Biochemist: The target is a DUF5615 family PIN-like protein from Chloroflexota: MSAPRFLFDVHLHKEAARQLRLKGIDVLHVGDIDLQDAPDSQIMAYAIQDGRAMVTCDEGYARFHYTFAEQDITHYGIVYFRMEDQCQSISIIVREIETIAKAAADAADLQDQLWRVSL

The starting design is a 70-residue minibinder: MSEAEFMKRIIENYPDPRARNFLSAMRYGADTGIPFERLRRAARKMVRRNFPDDPELAERLLREFEEHLR

The predicted pose of the binder on its target:
Amino acid sequence: MSAPRFLFDVHLHKEAARQLRLKGIDVLHVGDIDLQDAPDSQIMAYAIQDGRAMVTCDEGYARFHYTFAEQDITHYGIVYFRMEDQCQSISIIVREIETIAKAAADAADLQDQLWRVSL
Amino acid sequence: MSEAEFMKRIIENYPDPRARNFLSAMRYGADTGIPFERLRRAARKMVRRNFPDDPELAERLLREFEEHLR
């Protein structure tokens, strides 16, 4: 069984990704792969190709979930931070992603899911 | 029903965080204008992935989803 892996959108802090990696969670940031300026569709395609849950605060990414279901395209999760100030908080992101990673028994629990973080 | 009231209801009635998230995601999709047919397709895919061994919960979740979109 493989643990969930994540790709962070440009608006999430690189420091949150770094802290999660220190906790043993496989997290990439779009800046790590030079996709920080790429269209959302290209970034989402990378996430799917690399088997990663997309982590974002952008509604556009959340809406991909429904488009993929309609097109019968498998994705490996979309984690959506609804509030912009949460997206800017390193401590909130680290805590919530760690919680999701521990709650998911493996990556399959996030597959084809839209996970809305704390209301 | 407001989003706050909806979230309170699902927390009170569904201890499984994956079930809570399913209903939250469906409410979000409905609130943001995703057509019902598209929501239903996503709902079926989501419960099949997360609840393959619990068909009673999966059916309960799908029923809850459809009742809230009436």

Where do they meet?

Structural biologist: The structures and outcomes here are all computed, not measured. The binder's second and third helices lie against a target helix spanning Glu59 to Glu70, a neighbouring loop carrying Asp72, and a loop and strand from Gln111 to Arg116.

Biochemist: Rate the binder replacements arginine 49 to proline and asparagine 50 to arginine.

Structural biologist: They hurt badly, the prediction says, leaving no reliable pose. In the starting design, our current lead, Arg49 rests against target Gln111 and Asp112, and Asn50 hydrogen-bonds to target Gln113. Proline may also disrupt the third helix.

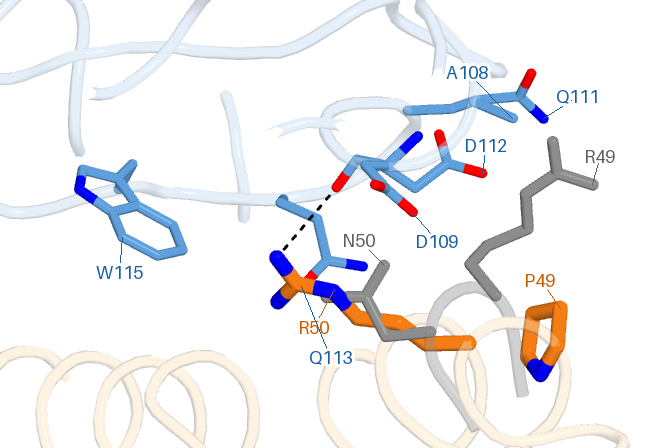
Arginine 49 to proline and asparagine 50 to arginine near target Asp112 and Gln113, with old side chains gray, new ones orange and target residues blue. The close-ups each come from a single predicted structure, whose polar contacts are dashed; only those that persist from model to model count as bonds in the text.

Biochemist: Would methionine 7 to glutamine, serine 24 to glutamate and lysine 45 to methionine loosen its grip?

Structural biologist: Yes, the predicted grip loosens, and placement becomes uncertain. Binder Met7 touches target Leu119, Ser24 hydrogen-bonds to target Arg116, and Lys45 pairs with target Asp72 and Asp112. Methionine cannot supply that positive charge, which may contribute.

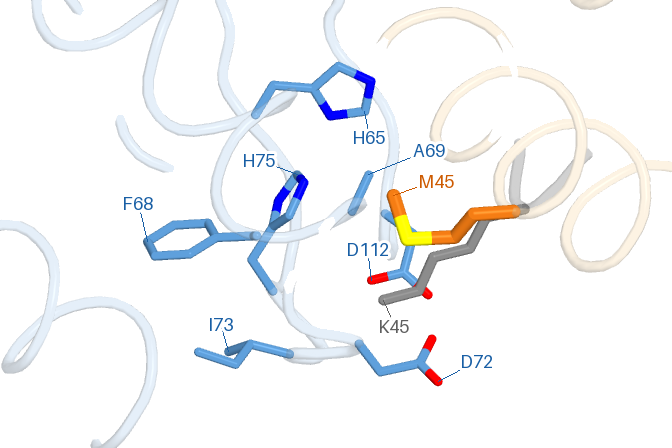
Lysine 45 to methionine near target Asp72 and Asp112.

Biochemist: Say whether glutamate 3 to tryptophan, alanine 25 to lysine and lysine 45 to proline raise binding.

Structural biologist: They lower predicted binding sharply, with no dependable pose. Binder Glu3 pairs with target Arg82 and Arg116, and Ala25 nestles against target Leu114. Lost charge pairs, crowding and a helix-breaking proline are all plausible causes.

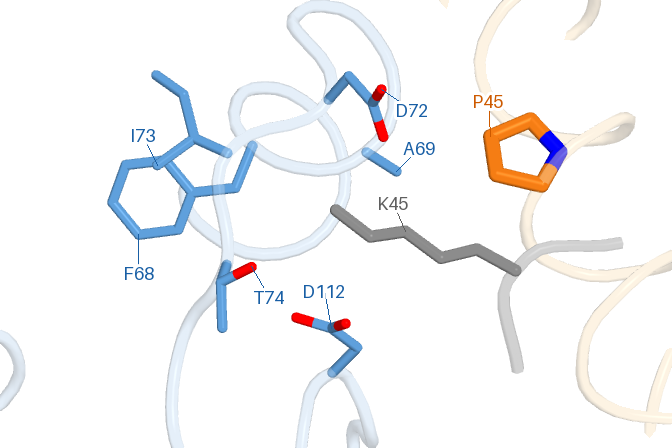
Lysine 45 to proline near target Asp72, Ile73 and Asp112.

Biochemist: Are glutamate 3 to glutamine, arginine 18 to lysine and leucine 39 to tyrosine harmful or helpful?

Structural biologist: Very harmful in the model, which finds no convincing arrangement. Binder Arg18 contacts target Asp109 and Trp115, and Leu39 lies against target Tyr66, where a bulkier ring might not fit. Glutamine also removes Glu3's charge.

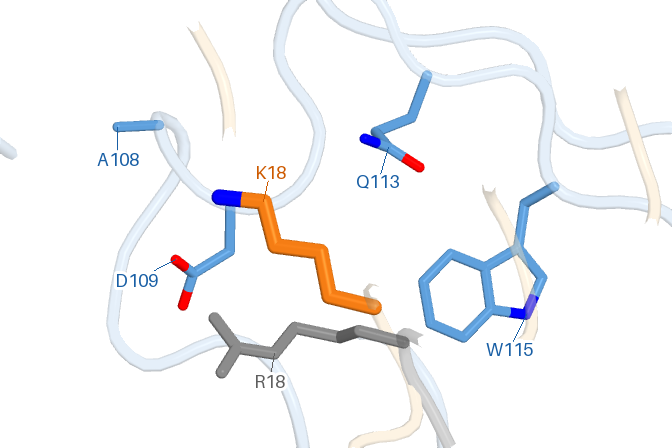
Arginine 18 to lysine near target Asp109 and Trp115.

Biochemist: Tell me if asparagine 21 to tyrosine and alanine 25 to methionine compromise binding.

Structural biologist: Yes, predicted binding is severely compromised, and the pose is unresolved. Binder Asn21 hydrogen-bonds to the target backbone at Leu114 and Arg116. With Ala25 also close to that strand, larger side chains probably lack room.

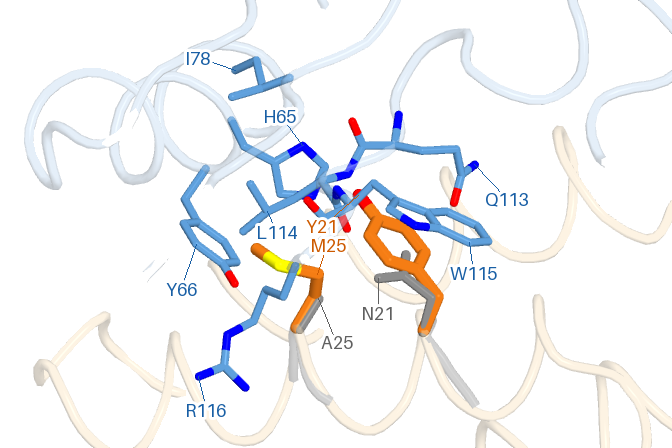
Asparagine 21 to tyrosine and alanine 25 to methionine, overlaid on the earlier pose near target Tyr66, Leu114 and Arg116.

Biochemist: Weaker or stronger with asparagine 21 to valine and isoleucine 34 to glutamate?

Structural biologist: Predicted to be far weaker, without a trustworthy pose. Valine cannot reproduce Asn21's side-chain hydrogen bonds, and glutamate puts charge where the binder's loop residue Ile34 covers target Tyr66. Either could matter.

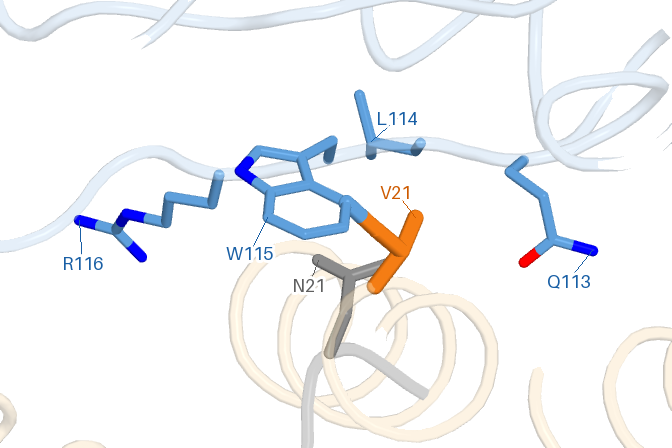
Asparagine 21 to valine near target Leu114, Trp115 and Arg116.

Biochemist: How do you rate methionine 7 to arginine and threonine 32 to isoleucine?

Structural biologist: They are predicted to help, so this becomes the current lead. Binder Arg7 still touches target Leu119. Ile32 keeps the backbone hydrogen bond to target Arg63 and adds packing against that residue and target Glu59. That may help, though the replacements aren't separated.

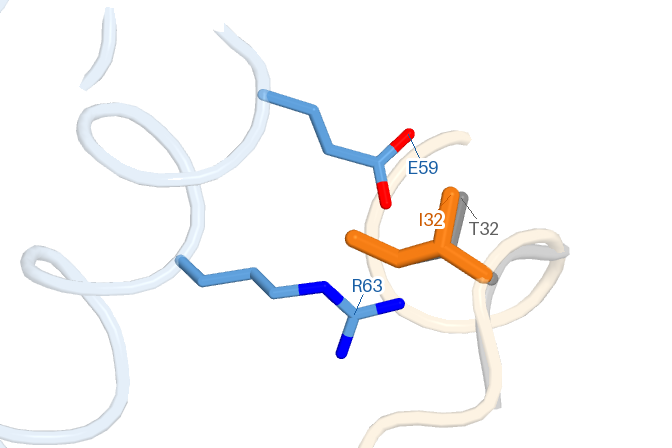
Threonine 32 to isoleucine beside target Glu59 and Arg63.

Biochemist: Would it lose grip with isoleucine 32 to serine and methionine 46 to leucine?

Structural biologist: Yes, the modelled grip loosens. Binder Ser32 retains only the backbone bond. Leu46, in the third helix, keeps contact with target His65 but trades target Gln113 for Ala69. Contacts shift elsewhere too, obscuring the cause.

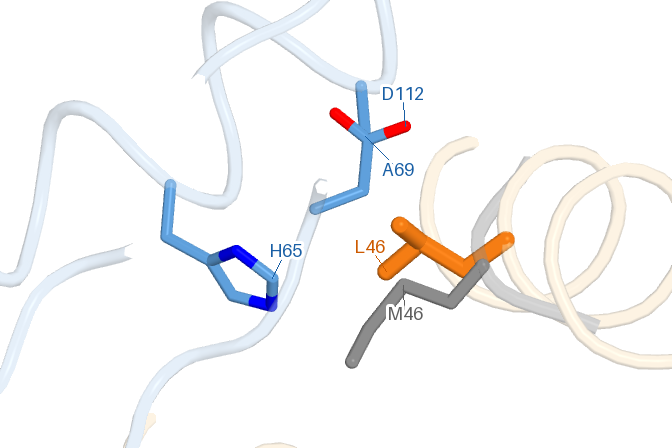
Methionine 46 to leucine near target His65 and Ala69, with the old binder overlaid on the new pose.

Biochemist: Do arginine 7 to lysine, isoleucine 10 to threonine and arginine 41 to alanine raise binding?

Structural biologist: No, predicted binding is about flat, and the current lead stays. Binder positions 7 and 10 drift from target Leu119, while Ala41 settles against target Ala69, which arginine only grazed. These contacts appear peripheral.

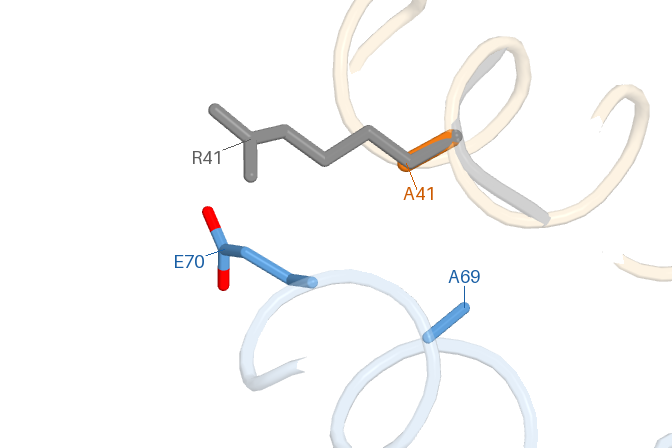
Arginine 41 to alanine near target Ala69 and Glu70.

Biochemist: Harmful or helpful: arginine 7 to leucine and alanine 42 to tryptophan?

Structural biologist: Strongly harmful by prediction, with no credible pose. Binder Ala42 sits directly against target Tyr66, so crowding by tryptophan is my suspicion, although position 7 changes too.

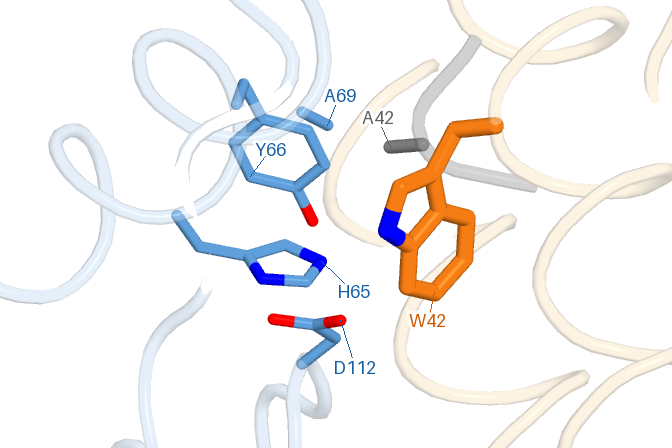
Alanine 42 to tryptophan near target His65, Tyr66 and Ala69.

Biochemist: Is binding compromised by arginine 7 to tyrosine, isoleucine 34 to phenylalanine and arginine 41 to lysine?

Structural biologist: Yes, heavily, in a prediction that cannot place the binder reliably. Positions 7 and 41 have tolerated other replacements, so I suspect position 34, where a rigid ring may fit target Tyr66 less well than isoleucine.

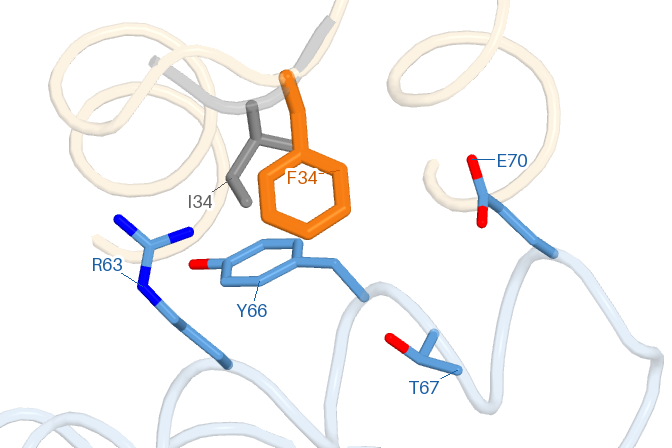
Isoleucine 34 to phenylalanine near target Arg63 and Tyr66.

Biochemist: Weaker or stronger after tyrosine 28 to aspartate and methionine 46 to glutamine?

Structural biologist: Much weaker, as computed. Binder Asp28 gains salt bridges to target Arg82 and Arg116 but gives up the ring's packing against target Ala62, Tyr80 and Leu114. Gln46 hydrogen-bonds to target His65 instead of packing there. The new polar contacts apparently cannot repay the lost hydrophobic ones.

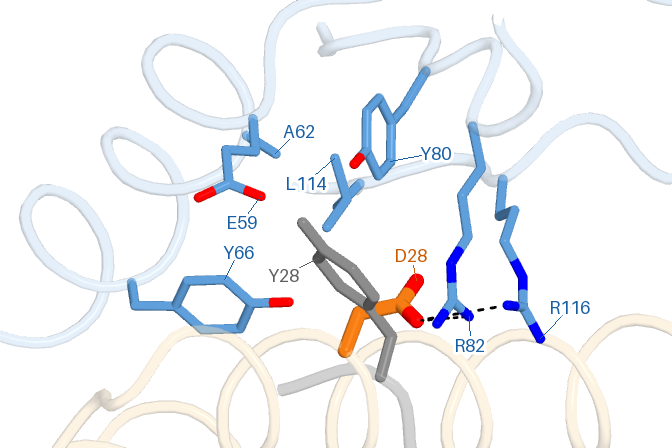
Tyrosine 28 to aspartate near target Tyr80, Arg82, Leu114 and Arg116.

Biochemist: Rate arginine 18 to valine and arginine 38 to glutamine.

Structural biologist: They hurt predicted binding. Binder Val18 no longer reaches target Trp115, and uncharged Gln38 loses arginine's salt bridge to target Glu70. Either loss could contribute.

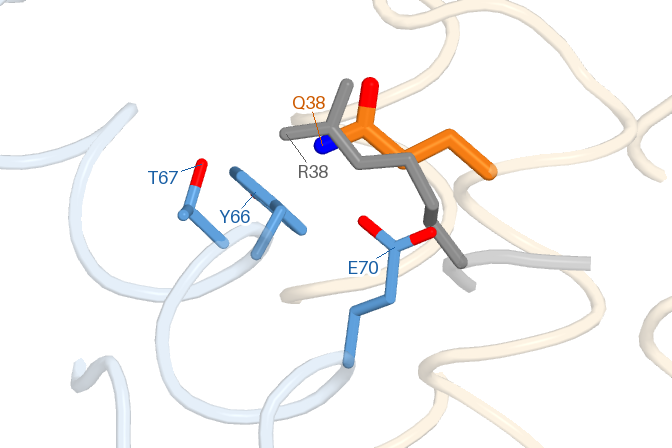
Arginine 38 to glutamine near target Tyr66, Thr67 and Glu70.

Biochemist: Would methionine 46 to alanine and arginine 49 to methionine cost it grip?

Structural biologist: Yes, much of its predicted grip, and no clear pose emerges. Alanine probably leaves a gap beside target His65, while methionine cannot keep binder Arg49's salt bridge to target Asp112.

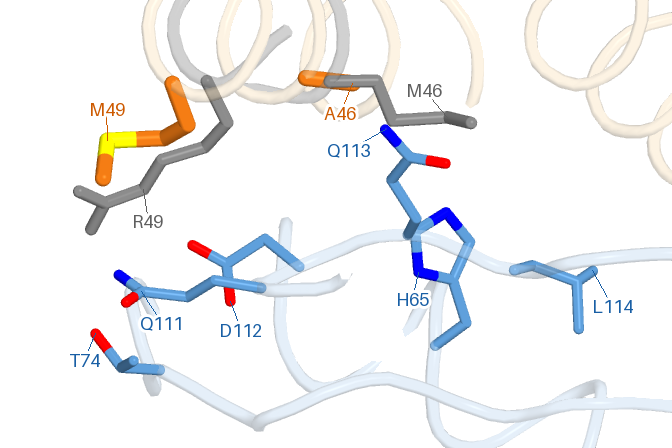
Methionine 46 to alanine and arginine 49 to methionine near target His65 and Asp112.

Biochemist: Say whether isoleucine 10 to threonine and isoleucine 32 to alanine raise binding.

Structural biologist: They don't; computed binding barely moves, so neither is kept. Binder Thr10 loses a faint touch on target Leu119. Ala32 sheds isoleucine's packing but keeps the backbone bond to target Arg63, suggesting that the packing is dispensable.

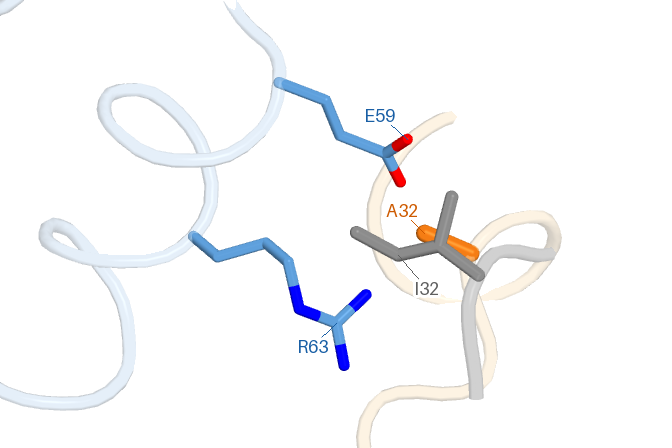
Isoleucine 32 to alanine beside target Glu59 and Arg63.

Biochemist: Are methionine 46 to leucine and arginine 49 to lysine harmful or helpful?

Structural biologist: Helpful, by prediction, and both enter the current lead. Binder Leu46 lies against target His65, Ala69 and Asp112, Lys49 preserves the Asp112 salt bridge, and binder Met26 now meets target Tyr66. Leu46 also appeared in a losing step, so its value may depend on accompanying replacements.

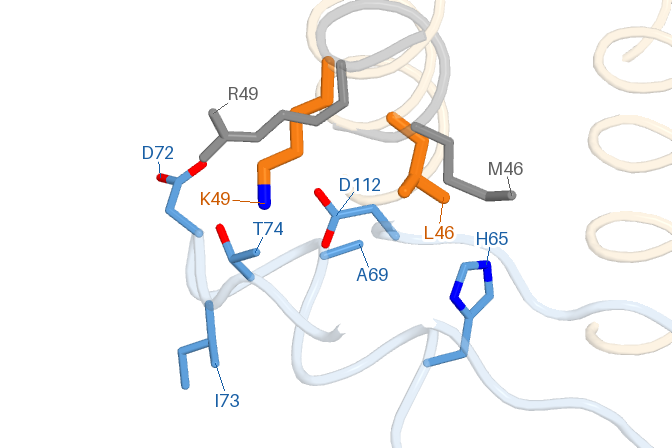
Methionine 46 to leucine and arginine 49 to lysine near target His65, Ala69 and Asp112, with the old binder overlaid on the new pose.

Biochemist: Tell me if serine 24 to glutamate and arginine 38 to glutamate compromise binding.

Structural biologist: They do, in the model. Binder Glu24 only brushes target Arg116, losing serine's hydrogen bond. Glu38 faces target Glu70 with like charge, probably turning attraction into repulsion.

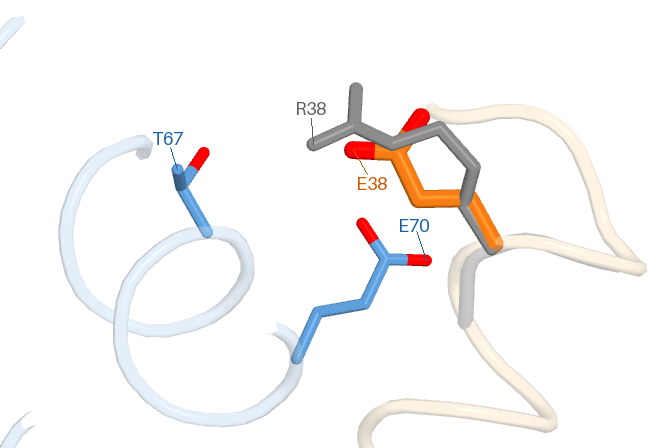
Arginine 38 to glutamate near target Thr67 and Glu70.

Biochemist: Weaker or stronger with tyrosine 28 to phenylalanine, asparagine 50 to leucine and phenylalanine 65 to isoleucine?

Structural biologist: Predicted stronger, making this the current lead. Binder Phe28 forfeits a hydrogen bond to target Tyr80 but adds packing against target Ala62 and Leu114. Leu50 swaps a bond to the target's Asp112 backbone for packing on Gln113. Binder position 65 makes no lasting target contact either way. Better hydrophobic fit is plausible, but no replacement can be credited alone.

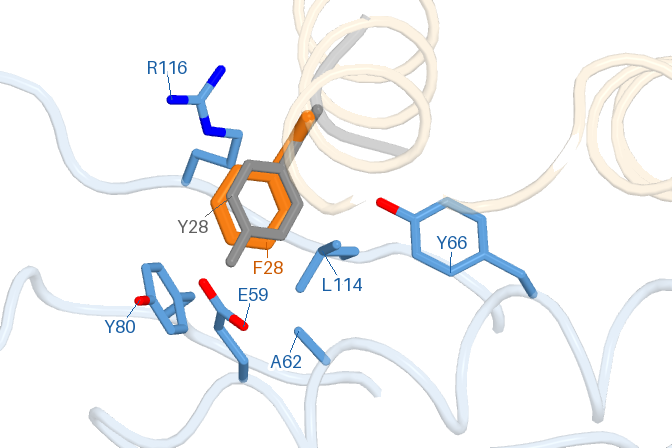
Tyrosine 28 to phenylalanine among target Ala62, Tyr80, Leu114 and Arg116.

Biochemist: Which design is best overall?

Structural biologist: That one, predicted to be far better than the start, with a confidently modelled interface. It carries Arg7, Phe28, Ile32, Leu46, Lys49, Leu50 and Ile65: MSEAEFRKRIIENYPDPRARNFLSAMRFGADIGIPFERLRRAARKLVRKLFPDDPELAERLLREIEEHLR

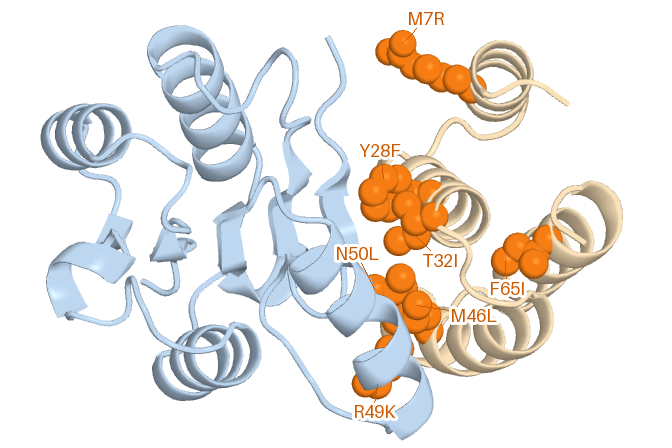
The final complex, with the target pale blue, the binder pale orange and side chains that differ from the start as orange spheres.

Biochemist: So what does this target want?

Structural biologist: The predictions favor an aromatic ring at binder position 28, against target Ala62, Tyr80 and Leu114, with aliphatic Ile34 and Leu39 covering target Tyr66 and a sizeable hydrophobic residue at 46 beside target His65. They favor binder Asn21 and Ser24 hydrogen-bonding along the target strand, and positive charges at 38, 45 and 49 facing target Glu70, Asp72 and Asp112. Since replacements always come in groups, these preferences are inferences. So are the things to avoid in the binder: bulk at 25 or 42, acidic residues at 24, 28, 34 or 38, and proline in the third helix.